Minibinder substitutions against a DUF3515 domain-containing protein

The target is a DUF3515 domain-containing protein from Microbacteriaceae.

Target sequence: MRRLTTALALAGLAAATLTACASTVSLSAAPDATNPQCASVIVALPDVLAEGQVGGPLAERPTDAQATAAWGDPTAVTLRCGVPVPDPSTATCLTISGVDWIDVTEEGSTAQTYVTYGRDPAVEVVLDPEVISGGTVLGELGSMVDRTDEVGACISPADAP

Starting binder sequence: MTPDELFELRKPEIPEEVIEIFFLLSEKAKRRGPSPEEDLMNFFFNVVDYRIEEIKKEKEENQ

Computed backbone of the complex, before any changes:
Amino acid sequence: MRRLTTALALAGLAAATLTACASTVSLSAAPDATNPQCASVIVALPDVLAEGQVGGPLAERPTDAQATAAWGDPTAVTLRCGVPVPDPSTATCLTISGVDWIDVTEEGSTAQTYVTYGRDPAVEVVLDPEVISGGTVLGELGSMVDRTDEVGACISPADAP
Amino acid sequence: MTPDELFELRKPEIPEEVIEIFFLLSEKAKRRGPSPEEDLMNFFFNVVDYRIEEIKKEKEENQ
Repeated sequence: MRRLTTALALAGLAAATLTACASTVSLSAAPDATNPQCASVIVALPDVLAEGQVGGPLAERPTDAQATAAWGDPTAVTLRCGVPVPDPSTATCLTISGVDWIDVTEEGSTAQTYVTYGRDPAVEVVLDPEVISGGTVLGELGSMVDRTDEVGACISPADAP
Repeated sequence: MTPDELFELRKPEIPEEVIEIFFLLSEKAKRRGPSPEEDLMNFFFNVVDYRIEEIKKEKEENQ
């Protein structure tokens, strides 16, 4: 009788410890992640993305890499500051909330990928278009990303996605 | 050692332009909870070290 009661108590403790696992988003730090302007971007990022918008609210989640952020569970949006500054190109450019972006989405990808154009450090945003539109995400992040130095600009604004 | 204690210990070597970032990151870290708080404060001190190294390189180039 007493040994069965002890076994149940031990099983209960083991189950409780398994439920404590964190849901951290695994990301990679960009090469220039420790640029002070990346720190300025990170401190400005919202705790909840797209509040009151289609596809939101998306709560911020912990990440495991410096100068990164993630929103949504399952993950719908990620941000990495300090990615390589894009070369000049004739690629279609989006201007949203005063920030220029280029669409660098790889063909066949289910995610959309945007990188700031004309800013150093550059910021990458990856999003799931089944959850939220690029226009909504980039529209809300623009003022935070605007904390980076502008070193150029697009010449042809594109329609928001 | 707490992030506030480490900040006060290192404050004389922290470049002026990044001091405000400490307070803003500390506020953000409190909202994220204990594990993300430690990661954000480690990030701040890596930014400090990066900027200190930049200043050293600038002095060497100017000599």

All structures and binding outcomes here are computed, not measured.

The first candidate makes two substitutions, N42H and V47F, in the starting binder. All told, this variant is predicted to bind the target more weakly. Binder V47, on helix 3, sits against target T34, P36 and A39, while binder N42 only grazes target Q66. The variant cannot be placed reliably. A phenyl ring may be too large for the valine's site, but the two effects are not separated. The starting binder remains the template, meaning the best design so far, on which each candidate is built.

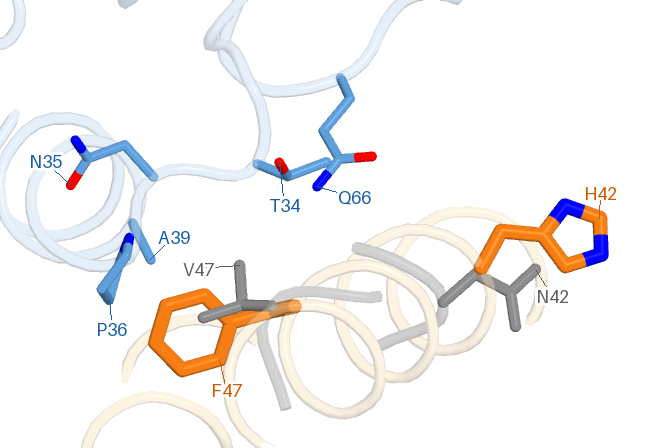
V47F and N42H near target T34, P36, A39 and Q66, with old side chains in gray, new ones in orange and target residues in blue. These views use one predicted model apiece and draw its polar contacts as dashes; a bond that most other predictions lack is treated as absent in the text.

The next candidate carries F43I. What this does, basically, is reduce predicted binding. Binder F43 reaches from helix 3 to target A39, I42, Q66 and A67. No dependable model emerges with isoleucine, which is also hydrophobic but probably lacks the reach and flat face needed to cover this patch. The template keeps F43.

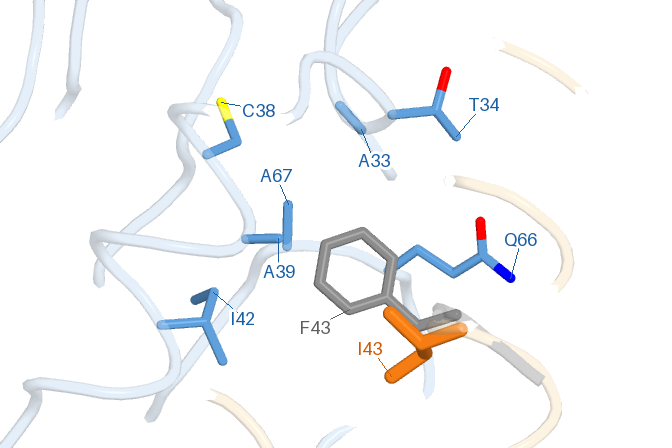
F43I laid onto the template's pose, with target A39, I42, Q66 and A67.

R32I and N46D come together. Relative to the template, the pair is expected to bind far better. On helix 2, binder R32 forms a salt bridge with target E60, whereas I32 rests against that residue. On helix 3, binder D46 keeps the asparagine's hydrogen bond to target Q66 and its contact with T34, but no longer packs against Q66. Nonpolar contact with the glutamate's carbon chain may be worth more than an exposed ion pair, though either substitution could account for the gain. Both enter the template.

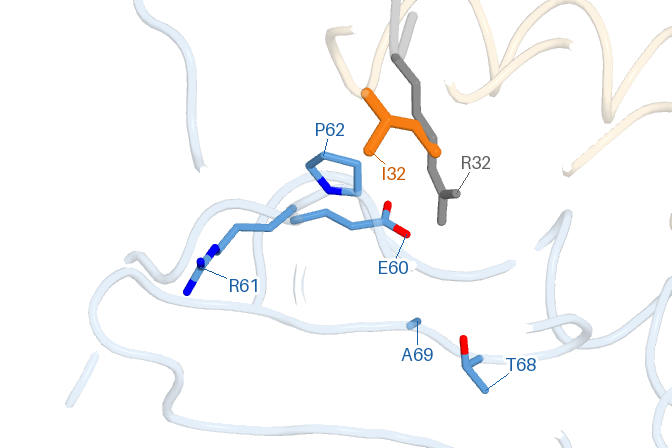
R32I beside target E60, R61 and P62.

L24F and L25V alter neighbors on helix 2. All told, this variant is predicted to bind much more weakly, and it is set aside. Both binder leucines lie against V43 on a target helix, and their replacements leave the binder's position uncertain. Enlarging one side chain while shortening the other may spoil the fit, and valine is also less suited to a helix than leucine.

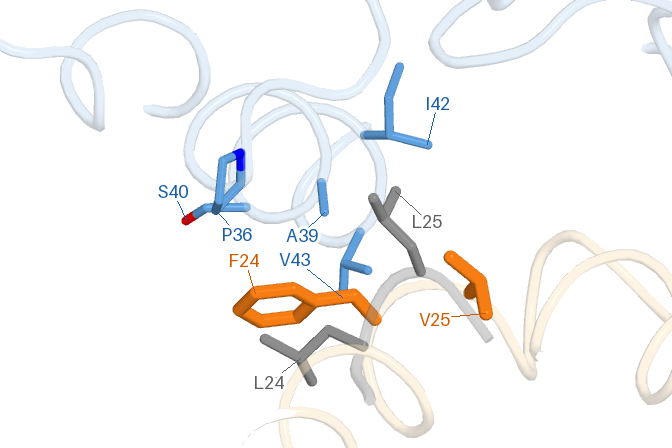
L24F and L25V near target A39, S40, I42 and V43.

Another candidate has R51L, on helix 3. Its computed effect is to reduce binding sharply, so R51 stays. The binder arginine leans on target P36, and the leucine variant yields no trustworthy pose. Arginine's long carbon chain can serve as a packing surface, and leucine may be too short to stand in for it.

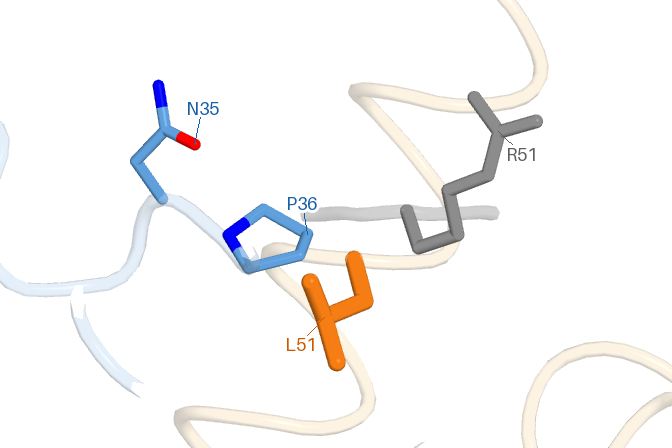
R51L laid onto the template's pose, with target N35 and P36.

I32L returns to helix 2. Relative to the template, it is expected to bind better. Binder I32 touches only target E60, while L32 lies along E60, R61 and P62, and binder R31 gains a salt bridge with target E60. The two side chains are isomers, so shape is the likely cause: leucine branches farther from the backbone, which may suit both this target loop and the binder's helix. L32 is carried forward.

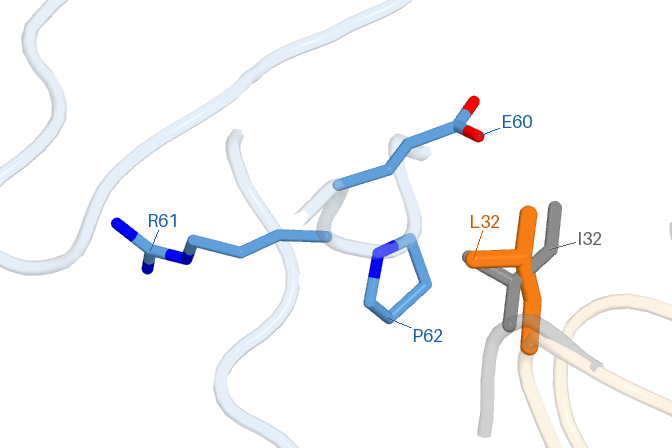
I32L beside target E60, R61 and P62.

L25Y is next, paired with F43Q. All told, the variant binds more weakly in the prediction, and neither substitution is kept. Binder Y25 retains the contact with target V43 and adds A39. Binder F43 covers target T34, A39, Q66 and A67 in this template, but Q43 meets only Q66, through packing and a backbone hydrogen bond. Binder D46 also loses target T34 and Q66, and binder Y50 loses its hydrogen bond to target D32. Removing the ring plausibly loosens helix 3, though the tyrosine may contribute.

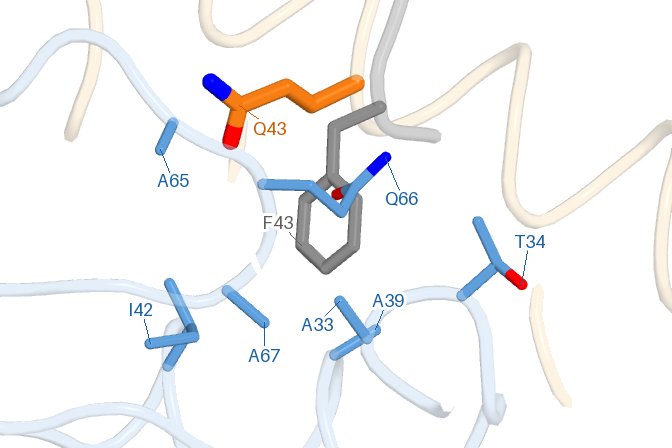
F43Q with target T34, A39, Q66 and A67.

V47I adds one carbon to a helix 3 side chain. What it does is greatly reduce predicted binding. Binder V47 touches target T34, P36 and A39, whereas I47 misses A39. Three other packing contacts also go: binder F43 with target T34, binder Y50 with target D32, and binder R51 with target P36. The extra bulk may prop the helix away from the surface. Valine stays in the template.

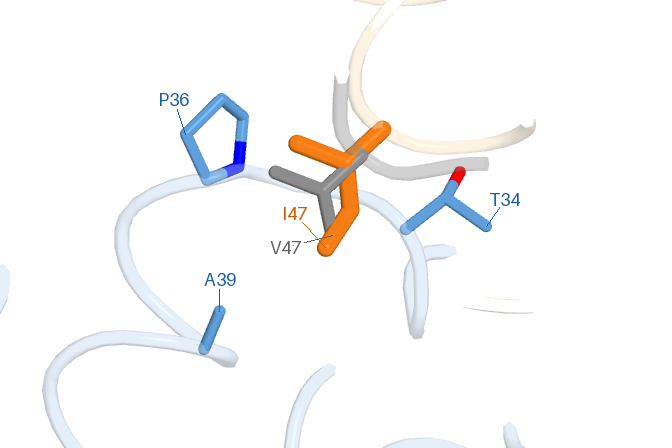
V47I with target T34, P36 and A39.

R51L is now made in the background containing L32. Relative to this template, it is expected to bind far worse, and it is dropped. Binder R51 rests on target P36, but L51 finds no lasting partner, and the binder shifts. Binder K28 picks up target V43, and binder S35 forms hydrogen bonds to target T63 and the A65 backbone, while binder F43 loses target T34, Q66 and A67. The new contacts apparently do not make up for the lost packing.

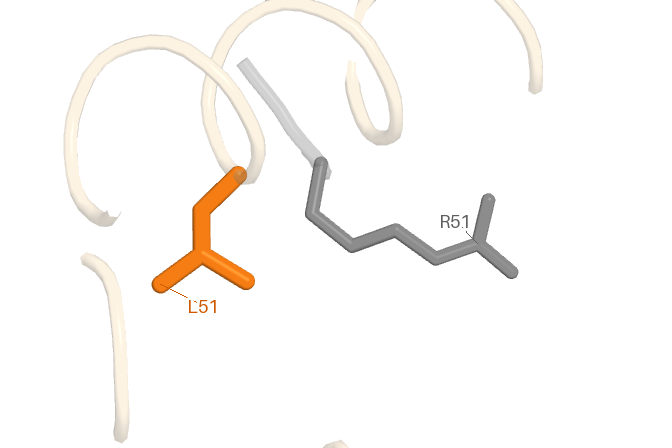
R51L, with the old binder laid onto the new pose.

The following candidate places D39Q on helix 3. All told, this variant is predicted to bind more strongly. Binder D39 has no consistent contact with the target, while Q39 hydrogen-bonds to the backbone of target T63 and packs against D64 and A65. Glutamine is longer and can donate hydrogen bonds, and it removes a negative charge near target D64, any of which could help. Q39 joins the template.

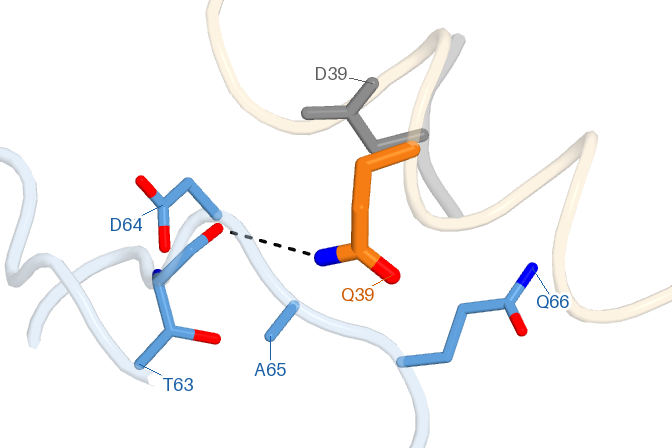
D39Q beside target T63, D64, A65 and Q66.

F43W and V47N are tried together. Their modelled effect is to cut binding severely, and the template is unchanged. Binder F43 and V47 between them cover target T34, P36, A39, I42, Q66 and A67, and the variant has no reliable placement. Tryptophan may crowd the site, and asparagine puts a polar amide against a largely nonpolar surface, but their shares of the loss are unknown.

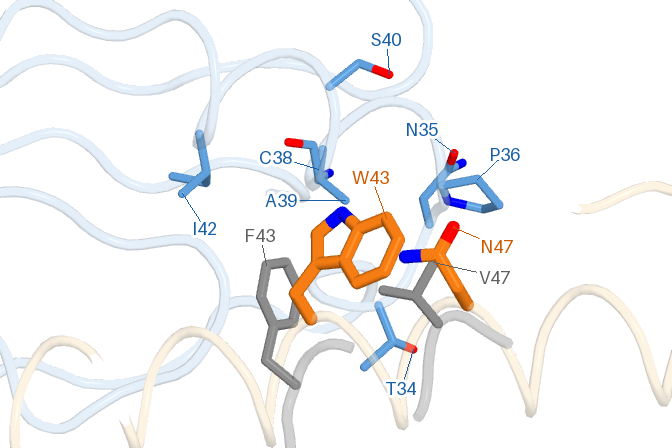
F43W and V47N laid onto the template's pose, with target T34, P36, A39 and I42.

F43W is then combined with Y50E. Relative to the template, this pair is expected to bind far worse, and it is discarded. Binder Y50 hydrogen-bonds to target D32 and lies across D32, T34, N35 and P36. Glutamate removes that aromatic surface and could be repelled by the aspartate. The new pose is too uncertain to confirm this, and the tryptophan's own effect is again not isolated.

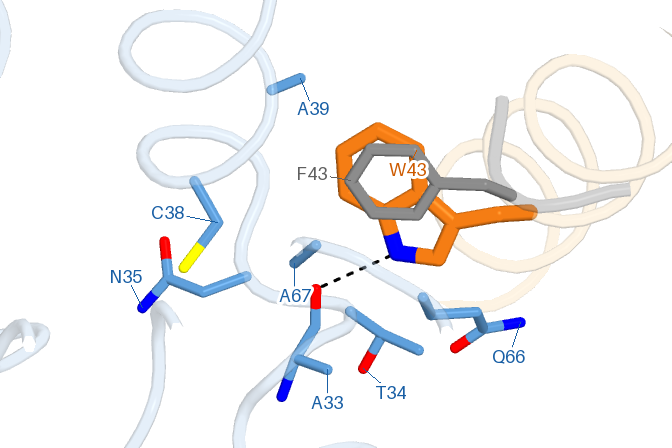
F43W with target T34, C38, A39, Q66 and A67.

L24Q and D46S change helices 2 and 3 respectively. All told, the variant is computed to bind much more weakly, so both are left out. In the template, binder L24 touches target V43, and binder D46 touches target T34 and hydrogen-bonds to Q66. The variant's contacts cannot be assigned with confidence. Glutamine is probably a poor partner for the target valine, and serine may be too short to keep the hydrogen bond.

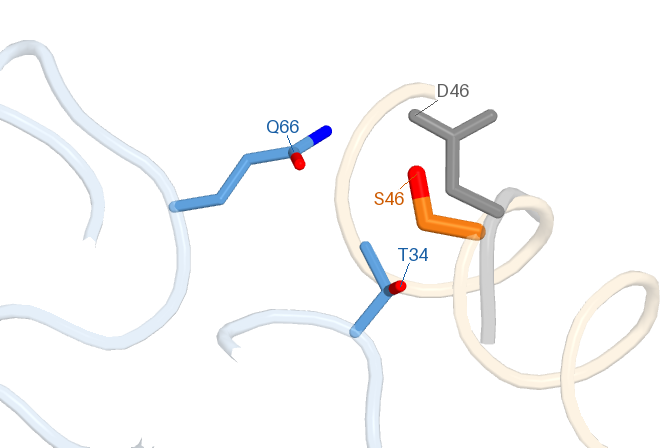
D46S laid onto the template's pose, with target T34 and Q66.

Next come V18L on binder helix 2 and P36A on binder helix 3. What they do together is boost predicted binding, and both are adopted. Binder L18, like the valine before it, only brushes target P36. Binder A36 has just a marginal contact with target P62, against which the proline packs. Binder F43 and D46 lose target T34, and binder Y50 loses its hydrogen bond to target D32. These contacts do not explain the gain, and neither substitution can be credited alone.

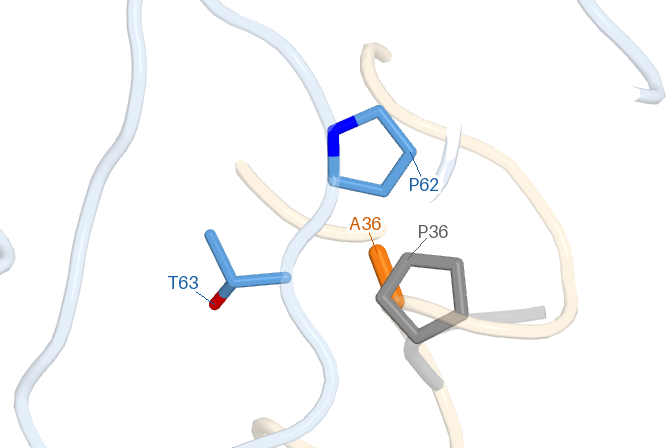
Binder P36A beside target P62 and T63.

K28I changes helix 2 alone. Relative to the template, it is expected to bind far worse. Binder K28 does two jobs, packing against target I42 and forming a salt bridge with E60. Isoleucine is shorter and uncharged, so it cannot supply the bridge and may miss the packing too, although no firm pose is available to check. The lysine is retained.

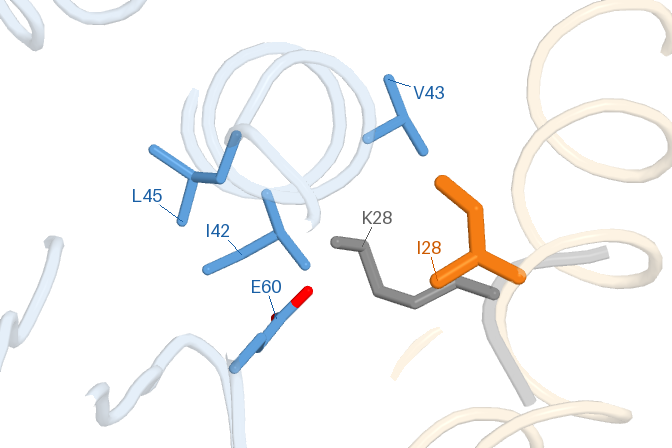
K28I laid onto the template's pose, with target I42, V43, L45 and E60.

A further candidate has F43E. All told, this variant is predicted to bind much more weakly. Binder E43 packs against target Q66 and makes backbone-mediated hydrogen bonds with Q66 and A67, but gives up the ring's contacts with target A39 and I42. Hydrogen bonds from binder S35 to target T24 and from binder D46 to target Q66 disappear, as does the contact of binder Q39 with target A65. Polar bonds seem a poor exchange for nonpolar coverage here, and F43 stays.

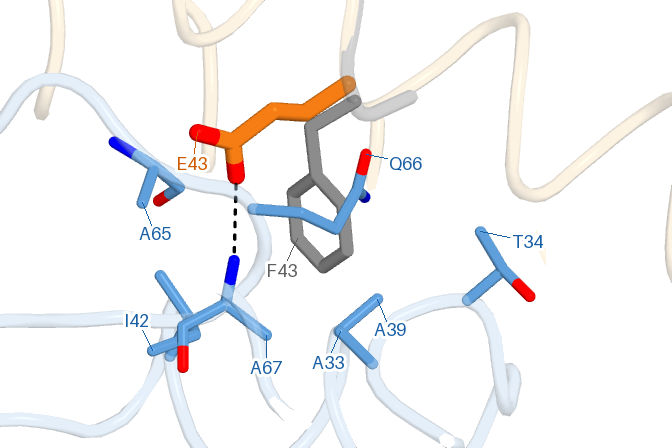
F43E with target A39, I42, Q66 and A67.

V47I is made again, in the template that now includes L18, A36 and Q39. Its effect is to reduce predicted binding, and it is not kept. This time binder I47 retains all of the valine's partners, target T34, P36 and A39, and binder F43 gains target C38. The contacts do not account for the loss, though a site too snug for isoleucine would fit both V47I results.

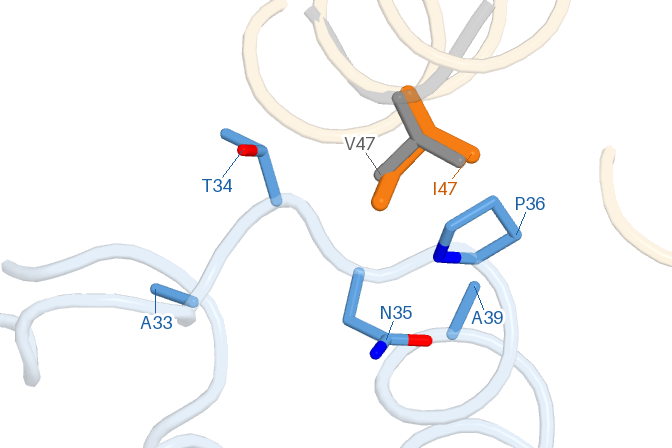
V47I with target A33, T34, N35, P36 and A39.

The best design overall is the template produced by the V18L and P36A candidate. It differs from the start by V18L, R32L, P36A, D39Q and N46D, is predicted to bind far better, and has a confidently modelled interface.

Final binder sequence: MTPDELFELRKPEIPEELIEIFFLLSEKAKRLGPSAEEQLMNFFFDVVDYRIEEIKKEKEENQ

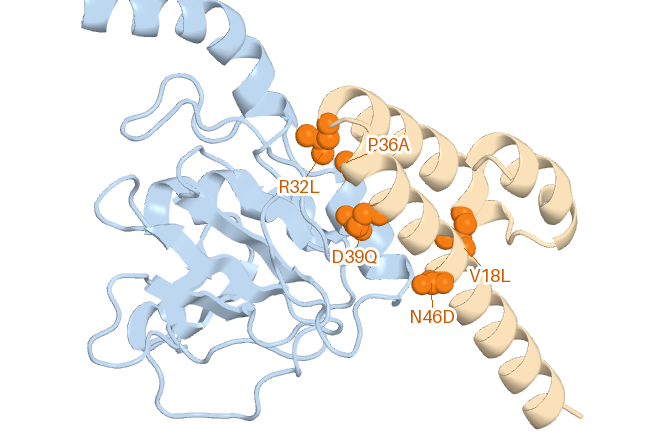
The final complex, with the target in pale blue, the binder in pale orange and side chains that differ from the start as orange spheres.

For this target, the predictions favor a closely fitted nonpolar center. On binder helix 3, that means phenylalanine at 43 over target A39, I42, Q66 and A67, and a small valine at 47 against target T34, P36 and A39. Binder Y50 and the long side chain of R51 add cover for target P36. From helix 2, binder I21 meets target A39, and binder L24 and L25 meet target V43, although the evidence for these leucines and for Y50 comes only from paired substitutions, and I21 is never varied.

Around that center, the predictions favor lysine at binder position 28, reaching target I42 and E60, and leucine at binder position 32, lying along target E60 to P62. Binder R31 bridges to target D47 and E60. Neutral glutamine is preferred to aspartate at binder position 39, facing target T63 to A65, while binder S35 and D46 hydrogen-bond to target T24 and Q66 respectively. Binder D46, L18 and A36 are each supported only as part of a pair.

The predictions disfavor isoleucine or glutamate at binder position 43, even slightly more bulk at 47, and shorter hydrophobic replacements for K28 or R51. Pairs that put tryptophan or glutamine at 43, asparagine at 47 or glutamate at 50, or that replace L24 or L25, also lower predicted binding.